Mutating a nanobody against a Cro/CI family regulator

The target was a Cro/CI family transcriptional regulator from Gammaproteobacteria.

Target sequence: MNDIQRAIHIIGTNRLAKACRVKHPSVNKWGKAGRLPRTEWTGETRYAEVIEQLSEGRVTVKELLRLPHRPPR

Starting nanobody, numbered sequentially along the chain: QVQLVESGGGLVQAGGSLRLSCAASGAISSIVLMTWFRQAPGKEREFVAAVLWDYGQTTYLPSVKGRFTISRDNAKNTVYLQMSSLKPEDTAVYYCGGRVSSSSYGSEPYFYWGQGTQVTVSS

Co-folded model of the target and the binder:
């Protein structure tokens, strides 16, 4: 279970989607991909902070911004 | 607060290389992500590359992937953008950005910007 899926499990898809002002498919896509959208990296969105607050710190911003493992170069 | 200062811009011929630097100071322990953006005259600001401060994972604009490398020097609290195989379309002002997330959950996260450094690639 990746960190996004762990957050969804703790919070629930509906509550997470409502708090981030996105639809359920977006939340499910994040969980499947194991990452938040690129907008978290450009500064356009702050979903990671909302998710950390909803999880009461059980999943952190630093964990949520990690990308899925990639082969070493 | 975090302060970001870019340097290393200049004029370079097409096919050349240039390394940009972004020195971070202040409350640097709160930095989560460092980003390079660029803005060409008459265009909107464009994401170029980013690196996670603690984990070192990177992501790139597709058109620069394989030519640009973002990296971090932990000892100098500095992020670099190594640019190779430069093209005239890479001409822009390059900005360093930093996303902060304080150690306090109640603190407002903030995105900080540097002043920019001009990169000009002549054909």
């Amino acid at each position: 279970m990746n960190d996004i899926q762990r957050a969804i499990h703790i919070i629930g898809t509906n509550r997470l989607a409502k708090a981030c002002r996105v639809k359920h498919p977006s939340v499910n896509k994040w969980g499947k991909a194991g990452r938040l959208p690129r907008t978290e990296w450009t500064g356009e969105t702050r979903y990671a902070e909302v998710i950390e607050q909803l999880s009461e710190g059980r999943v952190t911003v630093k964990e949520l911004l990690r990308l899925p493992h990639r082969p070493p170069r | 607060q975090v302060q970001l200062v870019e340097s290393g811009g200049g004029l370079v011929q097409a096919g050349g290389s240039l390394r940009l630097s972004c020195a971070a100071s202040g409350a640097i322990s709160s930095i989560v992500l460092m980003t390079w953006f660029r803005q060409a005259p008459g265009k909107e600001r464009e994401f170029v590359a980013a690196v996670l401060w603690d984990y070192g994972q990177t992501t790139y604009l597709p058109s620069v992937k394989g030519r640009f490398t973002i990296s971090r020097d932990n000892a100098k609290n500095t992020v670099y953008l190594q640019m190779s195989s430069l093209k005239p379309e890479d001409t822009a002002v390059y900005y360093c950005g930093g996303r902060v997330s304080s150690s306090s959950y109640g603190s407002e996260p903030y995105f900080y910007w540097g002043q920019g450094t001009q990169v000009t690639v002549s054909s």

All the structures and binding effects here were computed by a prediction model, and none was measured in a lab.

Trial 1 combined L33I and P109V, and the predicted effect on affinity was detrimental relative to the starting design, which remained the reference (the best design so far). The binder's Leu33, in CDR1, had rested against target Trp41, while its Pro109, in CDR3, had no consistent partner. The variant could not be placed reliably on the target. Branching nearer the backbone may have spoiled the fit against that tryptophan, but losing the proline could also have loosened CDR3.

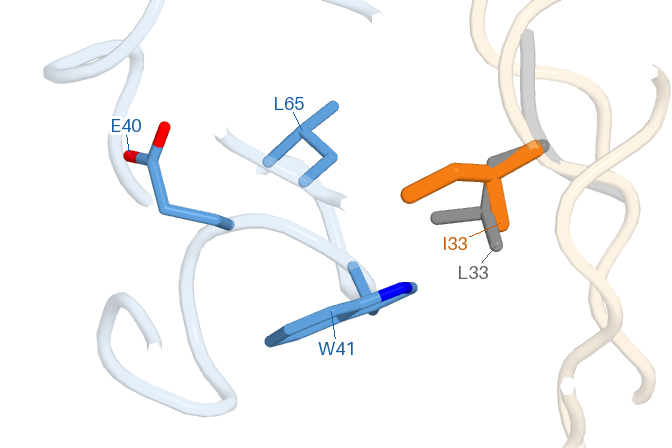
L33I near target Glu40, Trp41 and Leu65, with the old side chain in gray, the new one in orange and target residues in blue. The close-ups each come from a single predicted structure, whose polar contacts are dashed; only those that persist from model to model count as bonds in the text.

In trial 2, the T58N variant, the modelled interaction was preserved. Threonine and asparagine at this CDR2 position both only grazed target Leu67. Binder Thr59 lost its hydrogen bond to target Arg38, and binder Val32 picked up target Val61. With no net gain, the mutation was not kept.

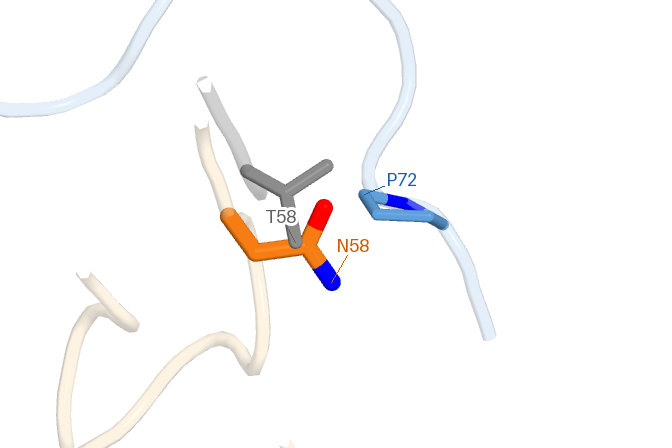
T58N, shown with target Pro72.

Trial 3 was Y55D, and predicted binding was impaired. The CDR2 tyrosine had lain against target Arg66. Aspartate might seem a natural partner for arginine, but it gave no dependable binding mode and was dropped. That arginine probably favored a broad surface to lie on over a short, charged neighbor.

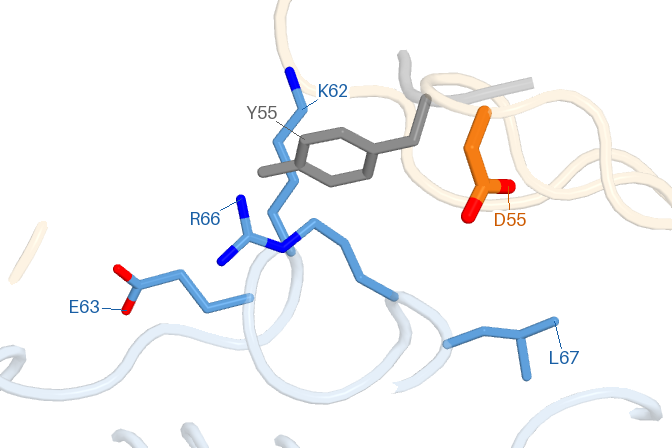
Y55D beside target Lys62, Glu63, Arg66 and Leu67.

For L52Q in trial 4, no real effect on affinity was expected, so the reference stood. The CDR2 leucine had touched target Trp41, Leu65 and Arg66. Glutamine gave up the tryptophan, but hydrogen-bonded to the target's Leu65 backbone and lay against its Arg66 and Leu67. The new contacts plausibly made up for the lost hydrophobic one.

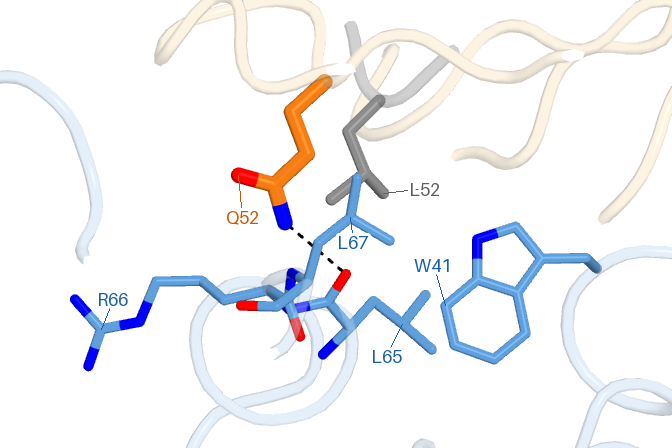
L52Q among target Trp41, Leu65, Arg66 and Leu67.

With L33W, Y55I and F111L in trial 5, the computed interaction was weakened, and none was kept. The original residues had contacted target Trp41, Arg66 and Gly43, respectively, and the variant's placement was uncertain. Crowding in CDR1 or the loss of either aromatic ring could have been responsible.

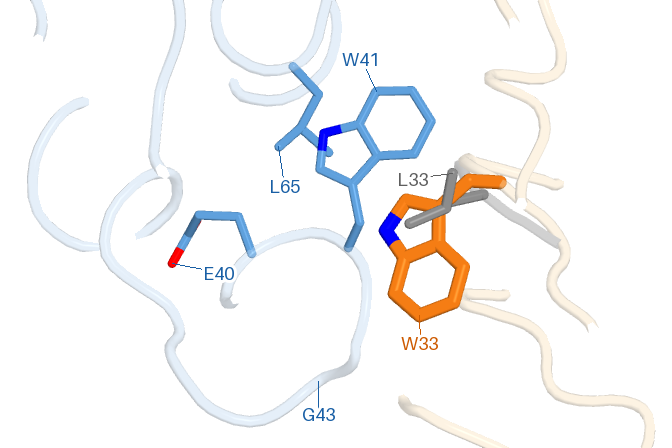
L33W laid onto the earlier design's pose, with target Glu40, Trp41, Gly43 and Leu65.

Binding-wise, the L52V variant of trial 6 was predicted to be impaired, and leucine stayed. No trustworthy complex emerged. Valine is hydrophobic too, but was probably too short to span target Trp41, Leu65 and Arg66 as leucine had. Since glutamine had been tolerated, reach and shape seemed to matter more than hydrophobicity alone.

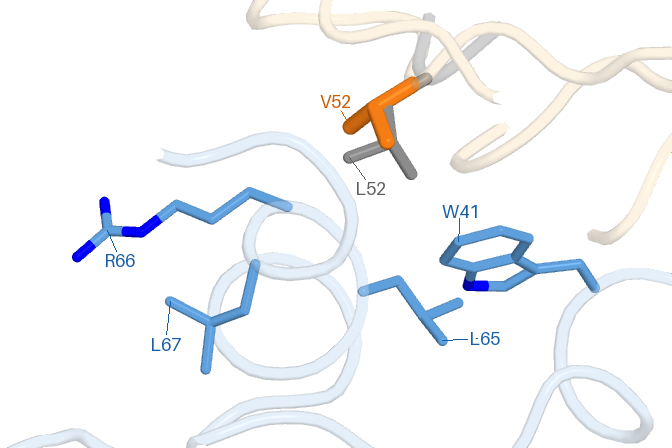
L52V with target Trp41, Leu65, Arg66 and Leu67.

Trial 7 paired E108V with P109R, with no expected effect on affinity. Neither CDR3 position had engaged the target consistently. Afterwards the valine just brushed target Arg46 and the arginine found no partner, which may explain why a sizeable change in charge mattered so little. Both were left behind.

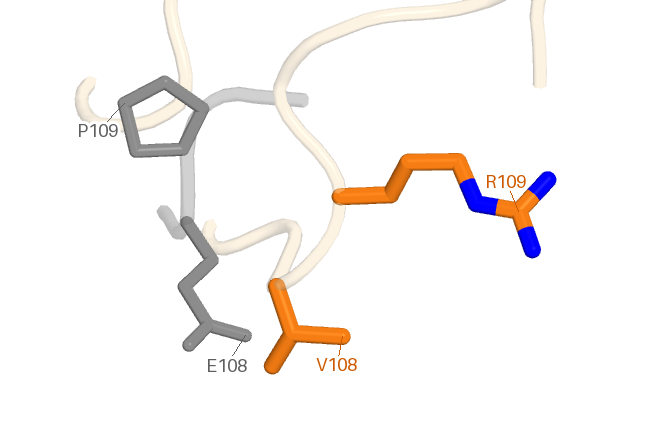
P109R and E108V, with the old binder laid onto the new pose and no target residue close enough to draw.

In trial 8, Y55L plus R99Q weakened the predicted interaction and was discarded. Binder Arg99, in CDR3, had formed salt bridges with target Glu40 and Glu49, hydrogen-bonded to the backbone of the former and leaned on target Leu65. Glutamine could not supply that charge, while leucine removed the ring beside target Arg66. With no credible pose for the variant, either loss could have been the cause.

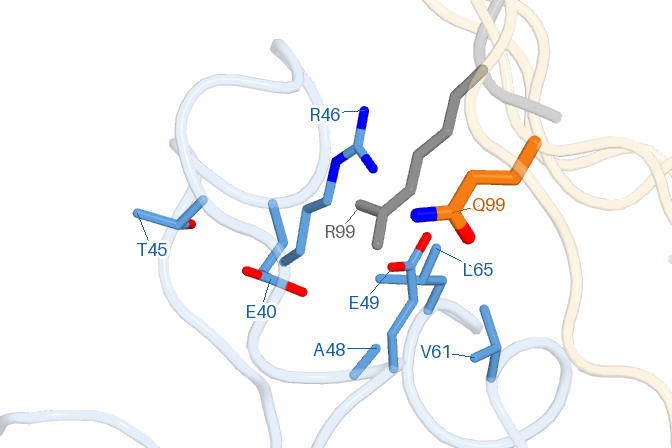
R99Q and nearby target residues, including Glu40, Glu49 and Leu65.

Trial 9, V51F, left predicted binding about unchanged, and the reference stayed. The CDR2 valine had only skimmed target Trp41, and phenylalanine made no lasting contact, so the extra bulk apparently lay outside the interface.

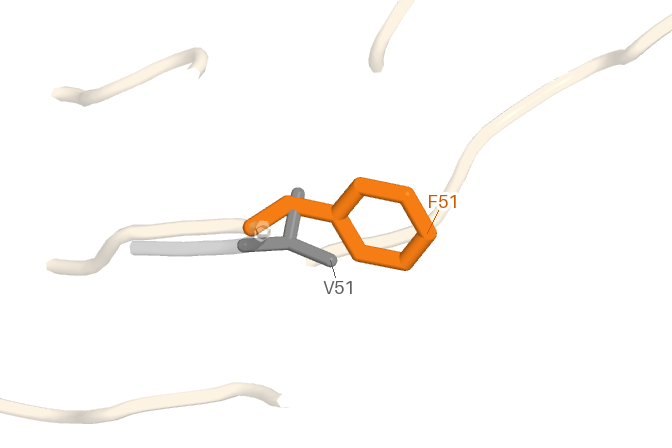
V51F, with no target residue near enough to be shown.

Trial 10 brought S101T and Y110W, and the predicted effect on affinity was strongly beneficial. Neither original CDR3 residue had held a steady contact. Binder Trp110 now lay across target Gly43, Thr45 and Arg46, whereas binder Thr101 scarcely reached target Val61. A large, flat ring suits the exposed backbone around a glycine, although the two mutations were not tested separately. This variant became the reference.

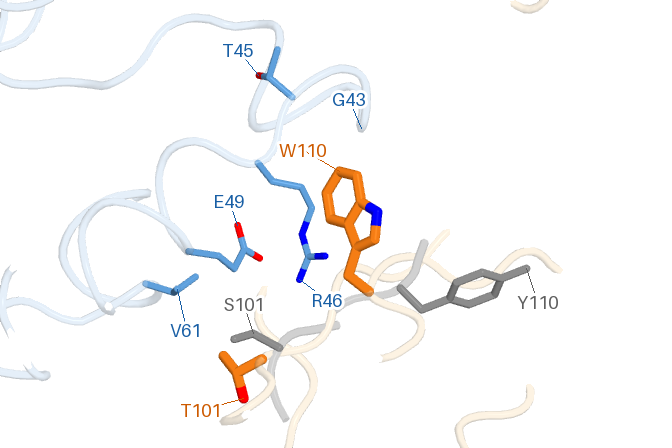
Y110W and S101T with target Gly43, Thr45, Arg46, Glu49 and Val61.

In the Q57E and W110P variant of trial 11, the modelled interaction was greatly weakened, so the pair was rejected. Binder Gln57, in CDR2, had touched target Arg66 and Leu67 and hydrogen-bonded to the latter's backbone. The new complex was too uncertain to read. Glutamate lacks glutamine's hydrogen-bond donor, and proline both removed the ring covering the target's Gly43 loop and constrained CDR3, so either could have hurt.

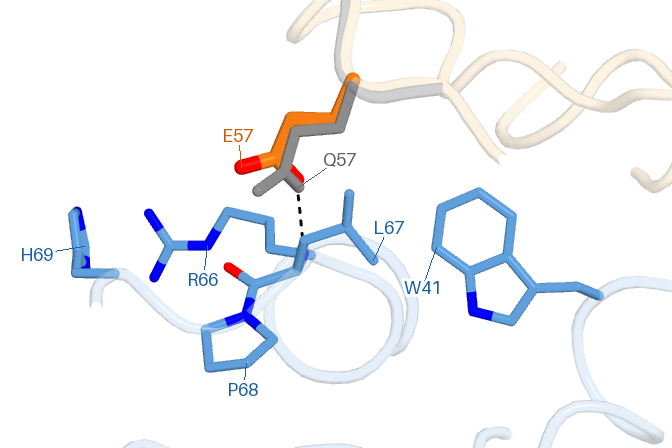
Q57E near target Trp41, Arg66, Leu67, Pro68 and His69.

Trial 12 combined L52M and Y55F, and predicted binding was severely impaired. In the reference, the leucine met target Trp41, Leu65 and Arg66, and the tyrosine met target Lys62 and Arg66. Both mutations looked conservative, yet no reliable pose was found and neither was kept. The contacts did not explain so large a drop.

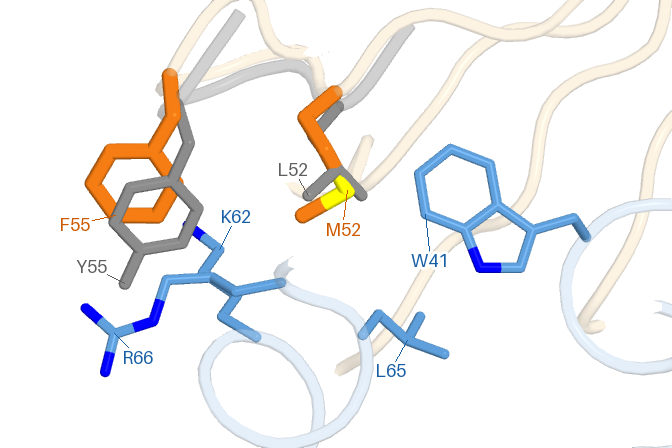
L52M and Y55F beside target Trp41, Lys62, Leu65 and Arg66.

For I28T, Y55W and T59M in trial 13, the computed effect on affinity was beneficial, and all three entered the reference. Binder position 28, in CDR1, had no regular contact before or after. In CDR2, Trp55 kept target Arg66 but let go of target Lys62, while Met59 reached target Arg38 as well as the Trp41 that threonine had touched. Binder Trp110 lost target Thr45. More nonpolar surface against the two arginines may have helped, but no single mutation could be credited.

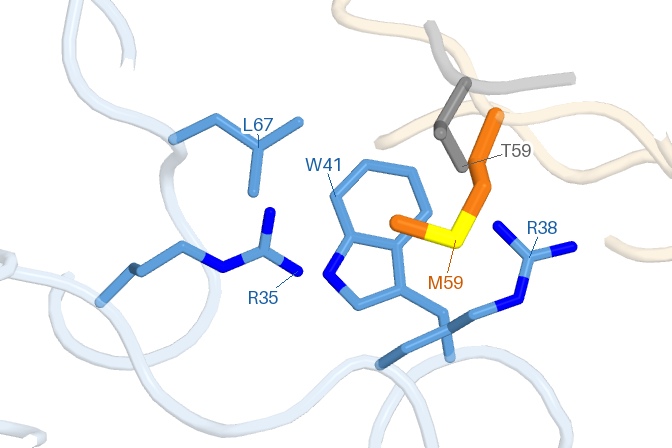
T59M with target Arg35, Arg38, Trp41 and Leu67.

Trial 14 made the reversions W55Y, M59T and W110Y, and the predicted interaction was much weaker. Binder Tyr55 regained target Lys62, binder Thr59 lost target Arg38, and binder Tyr110 kept target Arg46 while hydrogen-bonding to the target's Gly43 backbone. Those added contacts apparently did not compensate for the smaller side chains. The result supported the two tryptophans and the methionine as a group, and they stayed.

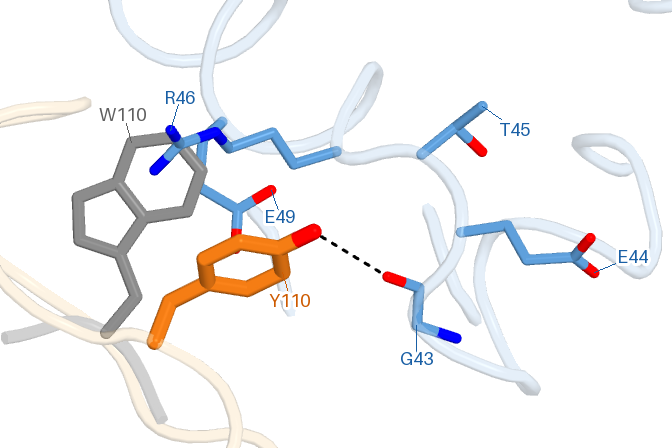
W110Y beside target Gly43, Glu44, Thr45, Arg46 and Glu49.

With L52Y and Y105L in trial 15, computed binding was badly impaired, and the reference held. Binder Leu52 had nestled among target Trp41, Leu65 and Arg66, and Tyr105 in CDR3 had rested on target Glu52 and Gln53. The variant had no convincing placement. Tyrosine may have crowded the first site, or leucine may have covered too little of the second.

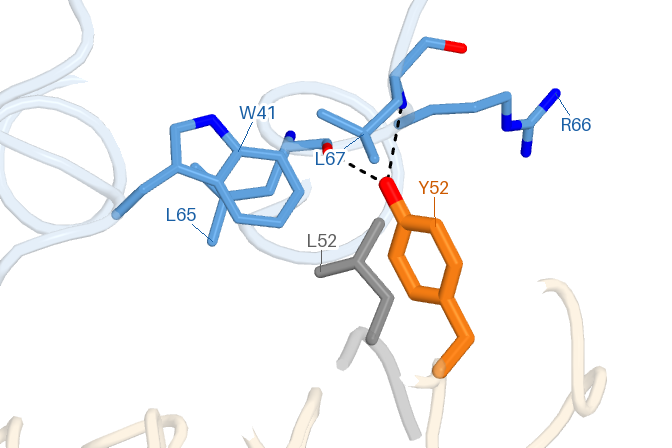
L52Y among target Trp41, Leu65, Arg66 and Leu67.

Trial 16 introduced L52D, M59W and V100Q, whose predicted effect on affinity was strongly detrimental, so none was retained. Binder Leu52 and Met59 had both bordered target Trp41, while Val100 in CDR3 had hardly touched target Glu49. The new contacts could not be established, but placing a charge and a bulky ring around the target's tryptophan could well have disrupted that hydrophobic patch.

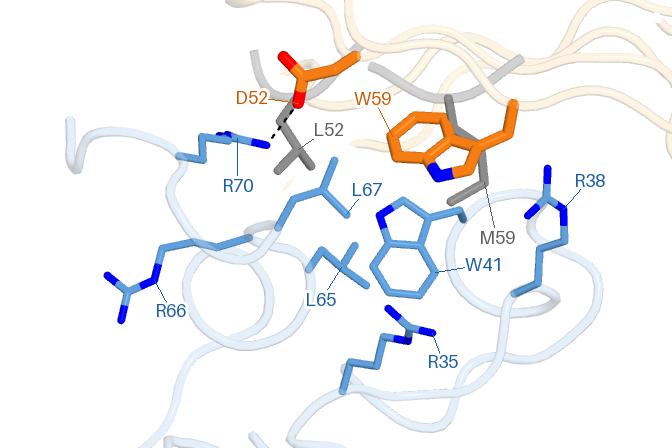
M59W and L52D with target residues including Arg38, Trp41, Leu65 and Arg66.

In trial 17, R99F alone greatly weakened the modelled interaction. Phenylalanine still touched target Glu49 and Leu65, but the salt bridges to target Glu40 and Glu49 and the backbone hydrogen bond were gone. Binder Leu33 also lost target Trp41, and new contacts with target Val61 and Lys62 did not rescue the variant. This acidic site appeared to need a positive hydrogen-bond donor, and arginine stayed.

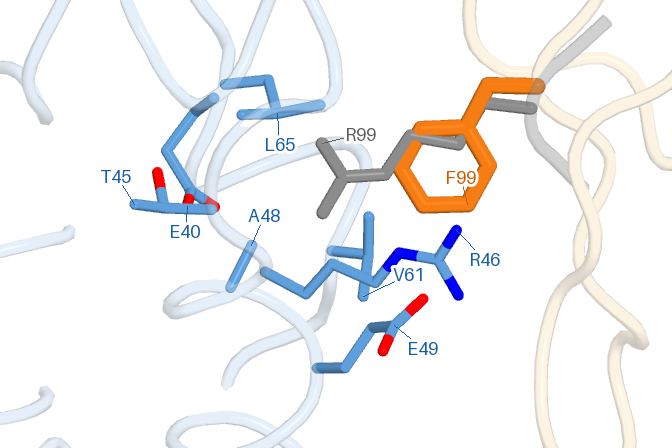
R99F and surrounding target residues, including Glu40, Glu49 and Leu65.

Binding-wise, the T101M variant of trial 18 was predicted to be essentially unchanged. The CDR3 threonine had been at the fringe of target Glu52 and Val61, whereas methionine reached target Lys62. Contact between two flexible side chains may have been worth little, and the mutation was not adopted.

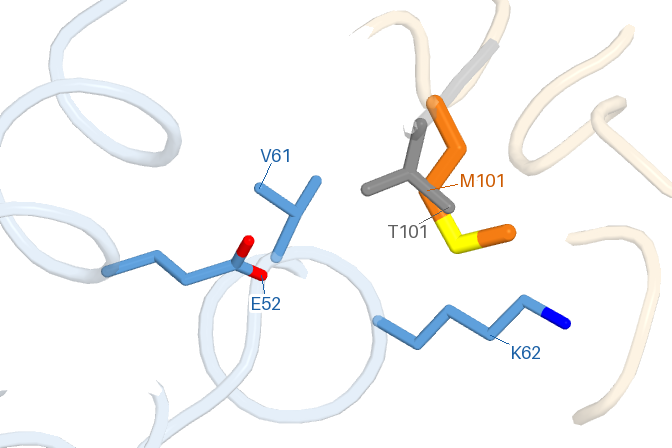
T101M near target Glu52, Val61 and Lys62.

Trial 19 was F111W, and the predicted effect on affinity was beneficial, making it the new reference. This CDR3 phenylalanine had touched target Gly43 in the starting design but no longer had a stable partner. Tryptophan settled against target Thr42 and Gly43. As the only mutation it earned the credit, probably because its larger ring closed a gap.

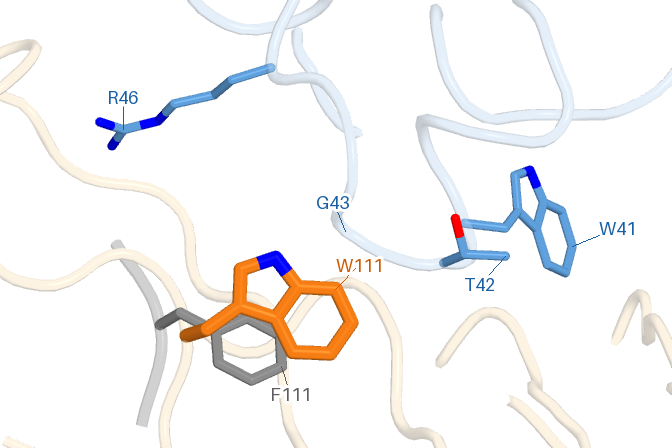
F111W beside target Trp41, Thr42, Gly43 and Arg46.

That variant was the best overall. It carried I28T, Y55W, T59M, S101T, Y110W and F111W, had a confidently modelled interface, and was predicted to bind far better than the starting nanobody.

Final sequence: QVQLVESGGGLVQAGGSLRLSCAASGATSSIVLMTWFRQAPGKEREFVAAVLWDWGQTMYLPSVKGRFTISRDNAKNTVYLQMSSLKPEDTAVYYCGGRVTSSSYGSEPWWYWGQGTQVTVSS

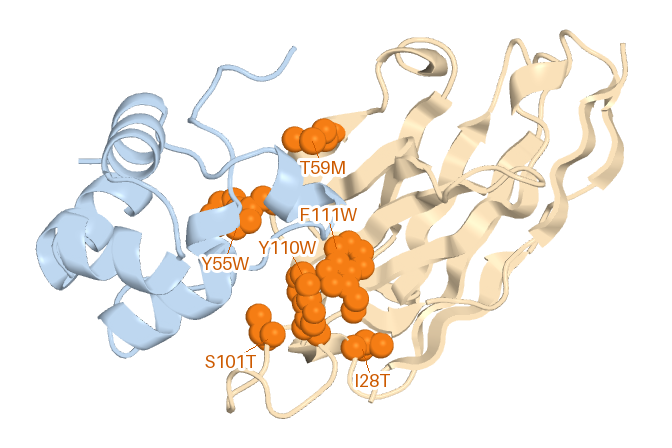
The whole final complex, with the target in pale blue, the binder in pale orange and side chains that differ from the start as orange spheres.

Taken together, the predictions favored a binder that surrounded target Trp41 with nonpolar side chains, here Leu33, Ala50, Leu52 and Met59, and met target Glu40 and Glu49 with an arginine at position 99. They also favored broad rings: binder Trp111 on target Thr42 and Gly43, binder Trp110 on target Gly43 and Arg46, and binder Trp55 on target Arg66, although only the first was tested alone. The interface also drew on framework Phe37 and Phe47 against target Thr42, binder Tyr105 against target Arg46, Glu49 and Gln53, a salt bridge from binder Asp54 to target Lys62, and a hydrogen bond from binder Gln57 to the target's Leu67 backbone.

On the binder, the predictions argued against giving up Arg99, putting aspartate at 55, or shortening Leu52 to valine, though glutamine was tolerated there. Other replacements at 52, replacements at 33 and aliphatic residues at 55 fared poorly too, but were only seen in combinations. The mutations tried at peripheral positions 51, 58 and 108 brought no predicted gain, so added bulk seemed most useful where it could lie directly against the target, above all along the stretch from its Arg38 to its Arg46.